# Shaping a minibinder against succinate dehydrogenase assembly factor 2

A tryptophan stands out on one helix of mitochondrial succinate dehydrogenase assembly factor 2, with a phenylalanine and a tyrosine a turn away. Our 70-residue minibinder lays two helices across this part of the target.

Target sequence: MPENGPNPYIERPNEGITEKRARLLYQSRKRGMSENGLILSTFAAKYLSSFDKDQLVLYDKLINIPSNDWDLFYWATGVKETPSEFQNEIMELLKKHVKNEAKETRYRQPDLY

Starting binder: GPSPEEMERAMKRAISNYIENAESRESLEFISSLFSRMMEHPRREGILSPEQVERLKKHLEELRKRREQQ

This is the structural model for those sequences.
């Protein structure tokens, strides 16, 4: 099926914070087209280890509710307004991350392996 | 969501901001690739017209060339 509409968010029962962090790291690496995957993989490498549970939940919703990965980047670059449900600290970090990636000299991003 | 006109204006503004702040040739290539892909999706979906996408591509190329000459 084509990517249409948001996916319902389903809380994963019995997933502890360590498991959630690892899952989100994996999902960040595998998401989207190559440019999208690089941005999410580098974002995850930079921030996920420092996220508390509430921040991991916000990130989980951000990458798993939208049905279209392009919307994350339209929001992060300001091409579309961020929906109110995603107007939070994680979206602000993503916006900053995308701006920094587009500004600075290319450096090899850390591998997630 | 935004009208096609609003989306074109927003994308044009975003392209300008990103290109102006790029600090390397690699950053310019990243920006060009990102926004070219961001234009193609709405074009295929009919959200942006071919004329709108052409204007955005021209804008991107013009700004990139200016930055590469500096």
């Amino acid at each position: 099926m084509p990517e249409n509409g948001p996916n319902p968010y389903i809380e994963r029962p019995n997933e502890g914070i360590t498991e959630k962090r690892a899952r989100l790291l994996y999902q960040s690496r595998k998401r989207g087209m190559s440019e999208n995957g690089l941005i999410l993989s580098t974002f995850a490498a930079k921030y996920l280890s420092s996220f508390d549970k509430d921040q991991l939940v916000l990130y989980d919703k951000l990458i798993n509710i939208p049905s279209n990965d392009w919307d994350l980047f339209y929001w992060a670059t300001g091409v579309k307004e961020t929906p109110s449900e995603f107007q939070n600290e994680i979206m602000e970090l993503l916006k900053k991350h995308v701006k920094n990636e587009a500004k600075e000299t290319r450096y090899r991003q850390p591998d997630l392996y | 969501g935004p009208s096609p006109e609003e989306m074109e204006r927003a994308m044009k503004r975003a392209i300008s901001n990103y290109i102006e702040n790029a600090e390397s040739r690699e950053s310019l290539e990243f920006i060009s690739s990102l926004f070219s892909r961001m234009m193609e999706h709405p074009r295929r979906e009919g959200i942006l017209s071919p004329e709108q996408v052409e204007r955005l591509k021209k804008h991107l190329e013009e700004l990139r060339k200016r930055r590469e000459q500096q």

Every structure and binding outcome here is computed, not measured. Each design adds mutations to the parent, the best binder so far. Residues belong to the binder unless marked as the target's.

## Across both binder helices

Design 1. Met7 rests on target Tyr74 and Val79, and Tyr18 on target Thr77, Val98 and Ala102. Would dropping p.Met7Val with p.Tyr18Glu mean missing a better binder?

Result: No, predicted binding declines sharply, and no reliable pose emerges. A shorter side chain and a new charge probably suit these largely nonpolar surfaces poorly.

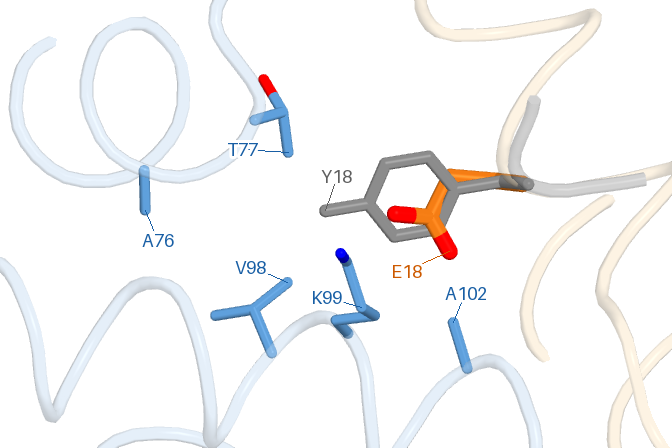
The p.Tyr18Glu site, laid onto the parent's pose near target Thr77, Val98 and Ala102, with the old side chain gray, the new orange and the target blue. Here and below, any dashes link polar atoms that lie close in one sampled model; the text follows the consensus of the predictions, so the two can differ.

Design 2. Glu23 forms a salt bridge and backbone hydrogen bond with target Lys103, Ile31 touches target Ala102, and Arg37 pairs with target Glu35 while leaning on target Trp70. What do p.Glu23His, p.Ile31Lys and p.Arg37Thr do to the interaction?

Result: They are predicted to loosen it. Lys31 hydrogen-bonds to the target's Lys99 backbone and Thr37 to target Glu35, but His23 only grazes target Lys103. Losing that pairing may contribute.

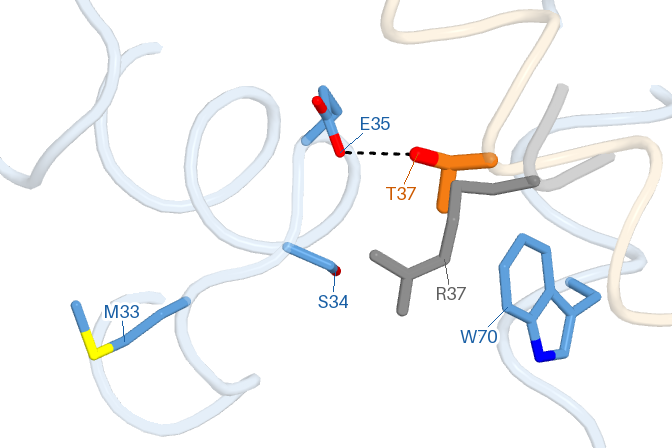
The p.Arg37Thr site beside target Glu35 and Trp70.

Design 3. Pro2 touches target Lys80, Ser27 hydrogen-bonds to the target's Lys103 backbone, and Met38 nestles among target Trp70, Phe73, Tyr74, Thr77 and Val79. Should we expect improvement from p.Pro2Glu, p.Ser27Trp and p.Met38His?

Result: No, expect a decline. Trp27 finds target Val98, Glu101 and Ala102, but Glu23 loses its bonds to target Lys103, Glu2 has no lasting partner, and His38 misses target Thr77 and Val79. The new packing apparently cannot compensate.

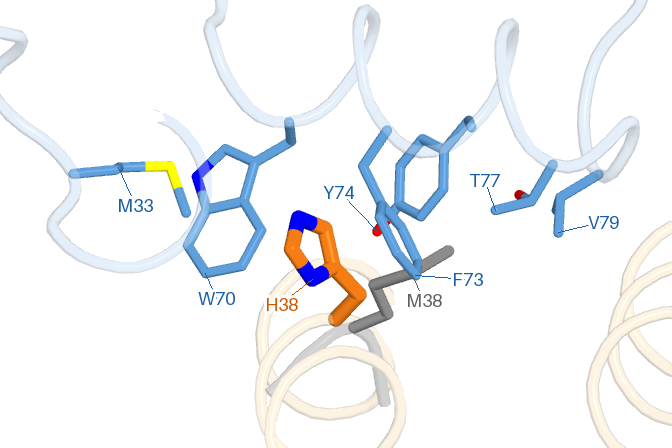
The p.Met38His site among target Trp70, Phe73 and Tyr74.

Design 4. Ala10 touches target Val79, and Met38 covers the target's aromatic patch. Would skipping p.Ala10Gln with p.Met38Glu cost us a better binder?

Result: No, modelled binding falls steeply, leaving no dependable pose. Burying a carboxylate among aromatic rings is a likely penalty.

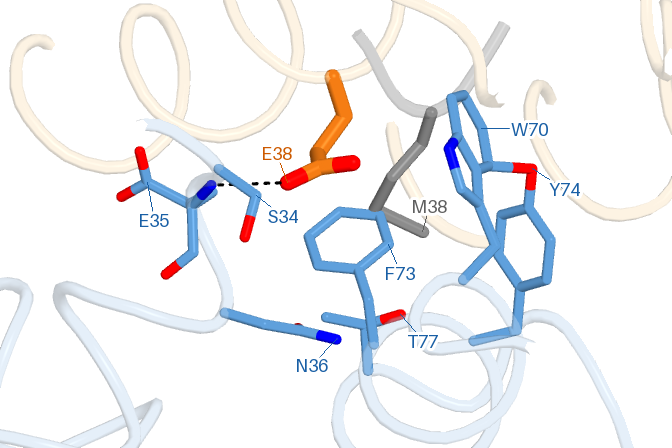
The p.Met38Glu site near target Trp70, Phe73 and Tyr74.

## The rim of the interface

Design 5. Met11 contacts target Val79, Glu23 pairs with target Lys103, and Ser33 hydrogen-bonds to target Glu35. How do p.Met11Ile, p.Glu23Trp and p.Ser33Asn affect the interaction?

Result: It loosens in the prediction. Ile11 still reaches target Val79, Trp23 lies against target Lys103 and Glu104, and Asn33 touches target Glu35. Trading polar bonds for simple contact may explain the decline.

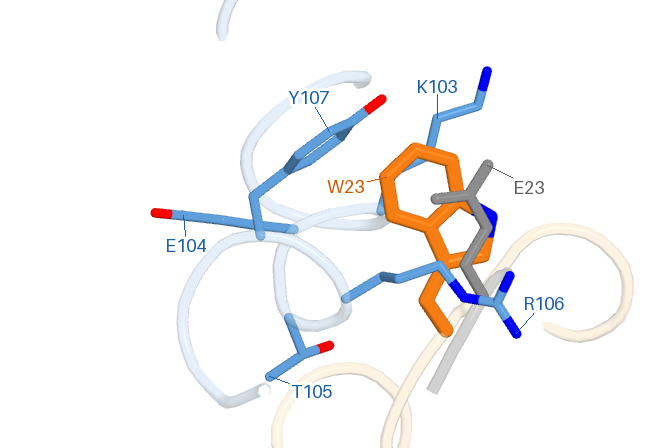
The p.Glu23Trp site beside target Lys103 and Glu104.

Design 6. Pro2 meets target Lys80, Ser27 bonds to target Lys103, and Leu34 brushes target Glu35. Should p.Pro2Tyr, p.Ser27Tyr and p.Leu34Asn improve the binder?

Result: No, expect a large decline. The binder's placement is uncertain, so contacts cannot tell us why.

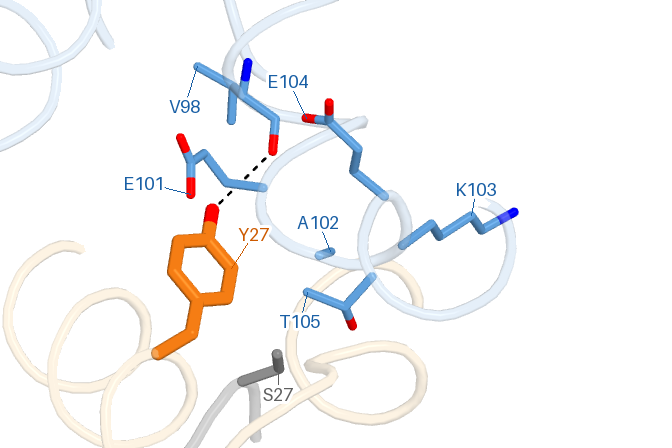
The p.Ser27Tyr site near target Glu101, Ala102 and Lys103.

Design 7. Pro2 and Ser27 have those same partners, while Ala14 skims target Thr77 and Val79. Would omitting p.Pro2Gln, p.Ala14Met and p.Ser27Lys overlook a better binder?

Result: No, computed binding is far weaker, with no settled pose. Longer side chains at positions 14 and 27 might crowd the interface.

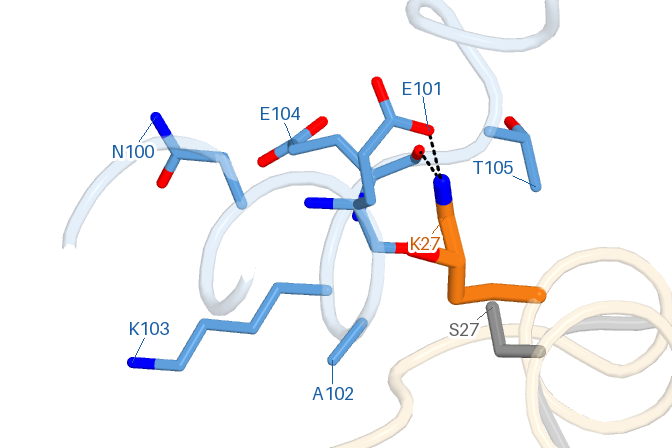
The p.Ser27Lys site near target Ala102, Lys103 and Glu104.

Design 8. At opposite ends of the second helix, Glu26 grazes target Thr105 and Pro42 rests on target Tyr74. What do p.Glu26Asp and p.Pro42Trp do to the interaction?

Result: They are predicted to loosen it greatly. Trp42 hydrogen-bonds to target Tyr74 and covers target Val79, but Met7 loses the former and Met38 the latter. The large ring may displace useful packing.

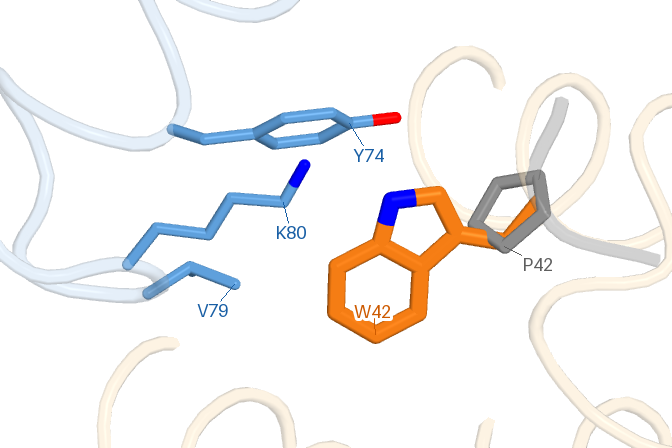
The p.Pro42Trp site beside target Tyr74, Val79 and Lys80.

## The aromatic patch and its neighbors

Design 9. Phe30 lies against target Ile39, Glu101 and Ala102, and Met38 against the aromatic patch. Should we expect a gain from p.Phe30Tyr with p.Met38Asp?

Result: No, expect a steep decline, with no trustworthy pose. Again, a charge at position 38 seems ill suited.

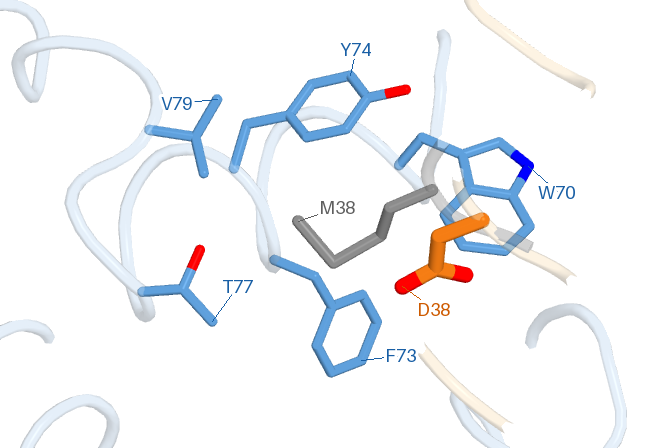
The p.Met38Asp site, laid onto the parent's pose near target Trp70, Phe73 and Tyr74.

Design 10. Ala10 and Met38 both touch target Val79, beside the aromatic patch. Would dropping p.Ala10Lys with p.Met38Leu mean missing a better binder?

Result: No, predicted binding is about the same, and the parent stays. Lys10 touches target Val79, while Leu38 retains target Trp70 and Tyr74. Leucine plausibly preserves enough of methionine's nonpolar character.

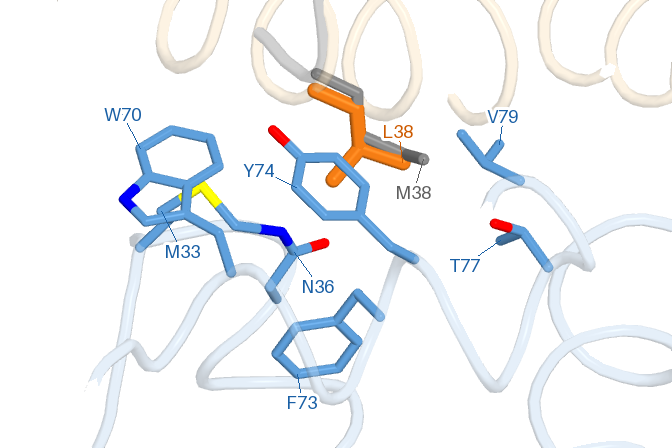
The p.Met38Leu site among target Trp70, Phe73 and Tyr74.

Design 11. Tyr18 and Phe35 both contact target Thr77, and Arg37 pairs with target Glu35. How do p.Tyr18Asn, p.Phe35Glu and p.Arg37Ile affect the interaction?

Result: The modelled interaction loosens severely, and no clear pose remains. Removing the aromatic cover from target Thr77 is one possible cause.

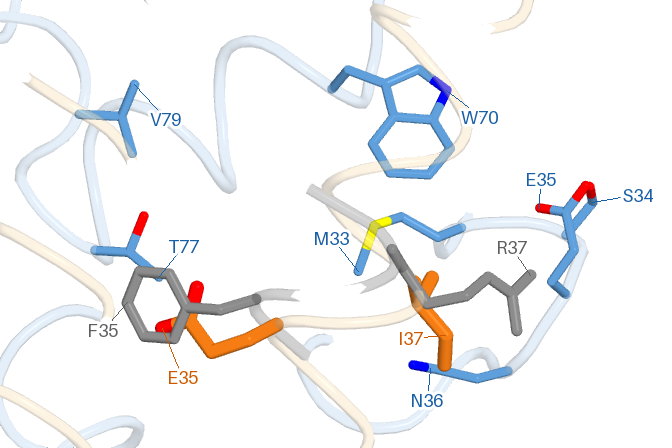
The p.Arg37Ile and p.Phe35Glu sites near target Glu35, Trp70 and Thr77.

Design 12. Phe30 sits on target Ile39, Glu101 and Ala102, and Met38 on the aromatic patch. Should p.Phe30Tyr with p.Met38Tyr improve the binder?

Result: No, expect a decline. Tyr30 keeps only target Ala102. Tyr38 holds the aromatic patch and bonds to the target's Asn36 backbone, but loses target Thr77 and Val79. Design 9 differs only at position 38, so tyrosine fares better there than aspartate, probably because it is uncharged.

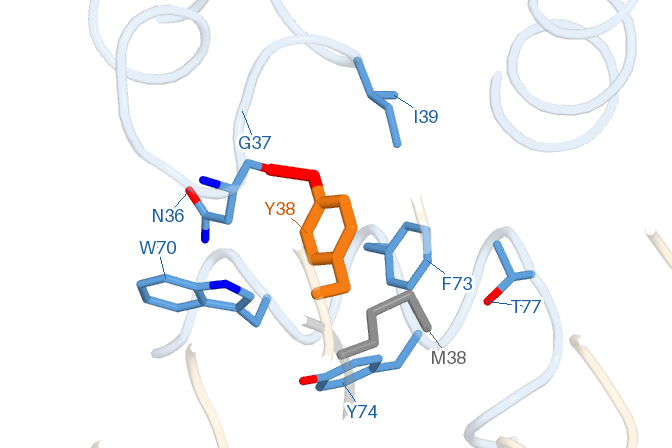
The p.Met38Tyr site near target Asn36, Trp70 and Tyr74.

Design 13. Met11 touches target Val79, while Ser27 and Ser33 bond to target Lys103 and Glu35 respectively. Would skipping p.Met11Trp, p.Ser27Tyr and p.Ser33Tyr cost us a better binder?

Result: No, predicted binding declines. Trp11 adds target Phe73 and Tyr74, Tyr27 bonds to the target's Val98 backbone, and Tyr33 finds no stable partner. The binder shifts, perhaps to accommodate the rings.

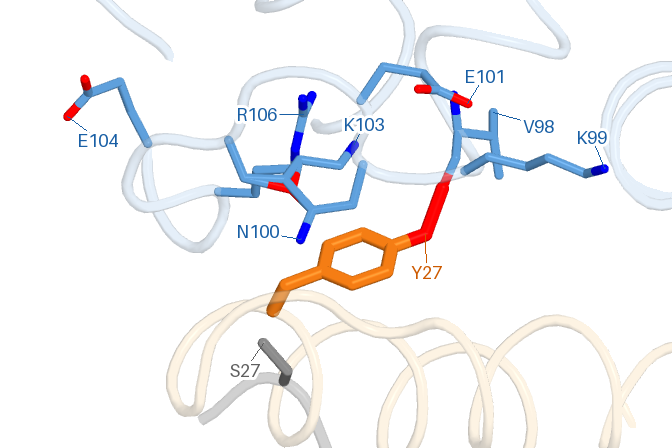
The p.Ser27Tyr site near target Val98, Lys99 and Lys103.

Design 14. Phe30 reaches target Ile39, Glu101 and Ala102, and Met38 the aromatic patch. What do p.Phe30Gln and p.Met38Phe do to the interaction?

Result: They loosen it greatly in the prediction, leaving no credible pose. Lost nonpolar surface at position 30, a rigid ring at 38, or both could be responsible.

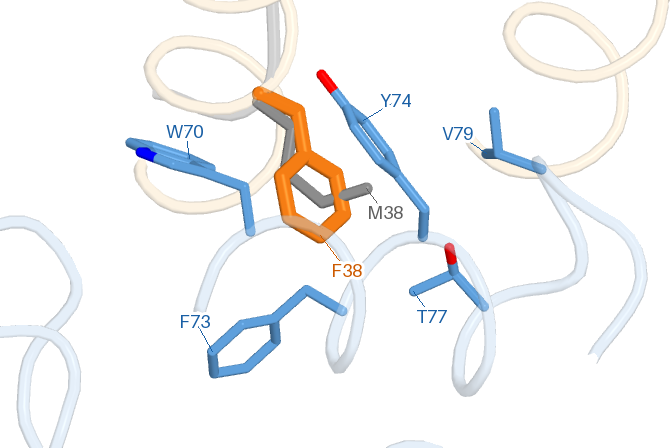
The p.Met38Phe site among target Trp70, Phe73 and Tyr74.

## Along the second helix and its following loop

Design 15. Glu26 brushes target Thr105, Pro42 rests on target Tyr74, and Ile47 has no consistent target partner. Should we expect improvement from p.Glu26Gly, p.Pro42Ala and p.Ile47Glu?

Result: Yes, improvement is expected, and this becomes the parent. Glu47 forms a salt bridge with target Lys80, which Pro2 releases. His41 and the Ala42 backbone hydrogen-bond to target Tyr74, while Gly26 still just skims target Thr105. The new polar bonds may help, though no mutation is tested alone.

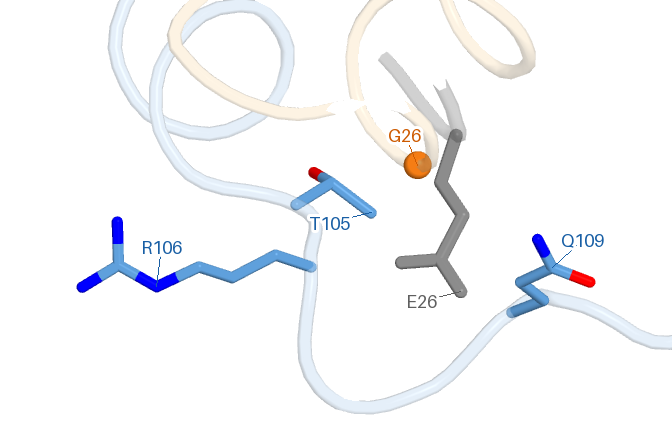
The p.Glu26Gly site near target Thr105, Arg106 and Gln109.

Design 16. In this parent, Ser27 bonds to the backbone of target Ala102, Lys103 and Glu104. Arg37 bonds to the backbone of target Glu35 and touches target Trp70. Would dropping p.Ser27Gly with p.Arg37Gly mean missing a better binder?

Result: Yes, predicted binding improves, so both are kept. The glycines make only glancing contact, but Leu34 gains target Phe73, and His41 swaps its hydrogen bond with target Tyr74 for packing. Removing side chains may let the helix settle more snugly.

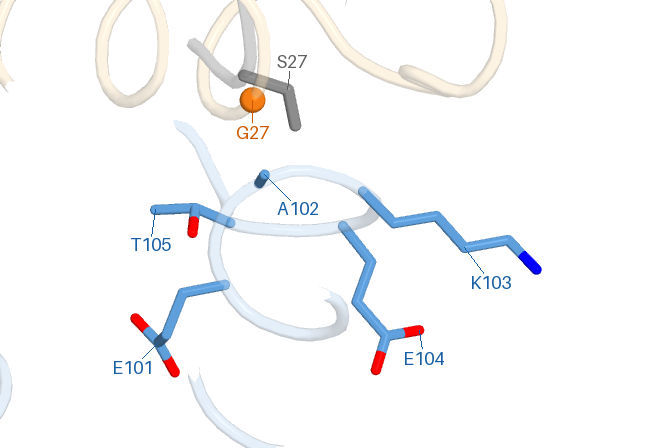
The p.Ser27Gly site near target Glu101, Ala102 and Thr105.

## The whole interface

Design 16 is the best overall, predicted to bind far better than the start. It carries p.Glu26Gly, p.Ser27Gly, p.Arg37Gly, p.Pro42Ala and p.Ile47Glu.

Final binder: GPSPEEMERAMKRAISNYIENAESRGGLEFISSLFSGMMEHARREGELSPEQVERLKKHLEELRKRREQQ

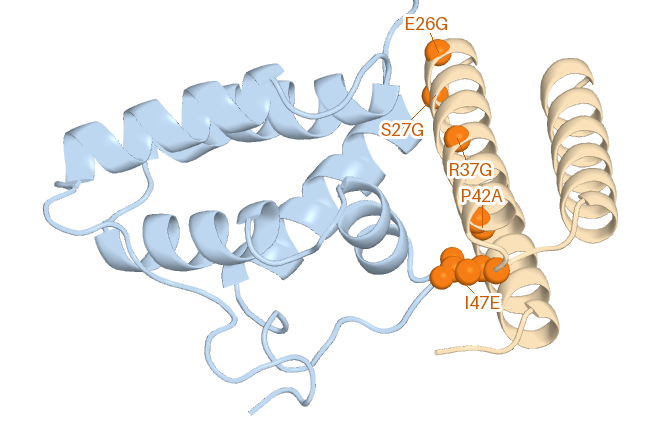
The final complex, with the target pale blue, the binder pale orange and side chains that differ from the start as orange spheres.

Because the mutations come in groups, preferences at single positions are inferences. The predictions favor a nonpolar center: methionine or perhaps leucine at 38 against target Trp70 and Tyr74, aromatic Tyr18, Phe30 and Phe35 nearby, and Met7, Met11 and Leu34 completing the packing. At the edges, they favor acidic Glu23 and Glu47 facing target Lys103 and Lys80, with small residues at 26, 27, 37 and 42. They disfavor charges or rings at 38, bulk at 27 and 42, and polar replacements for the binder's aromatic contacts.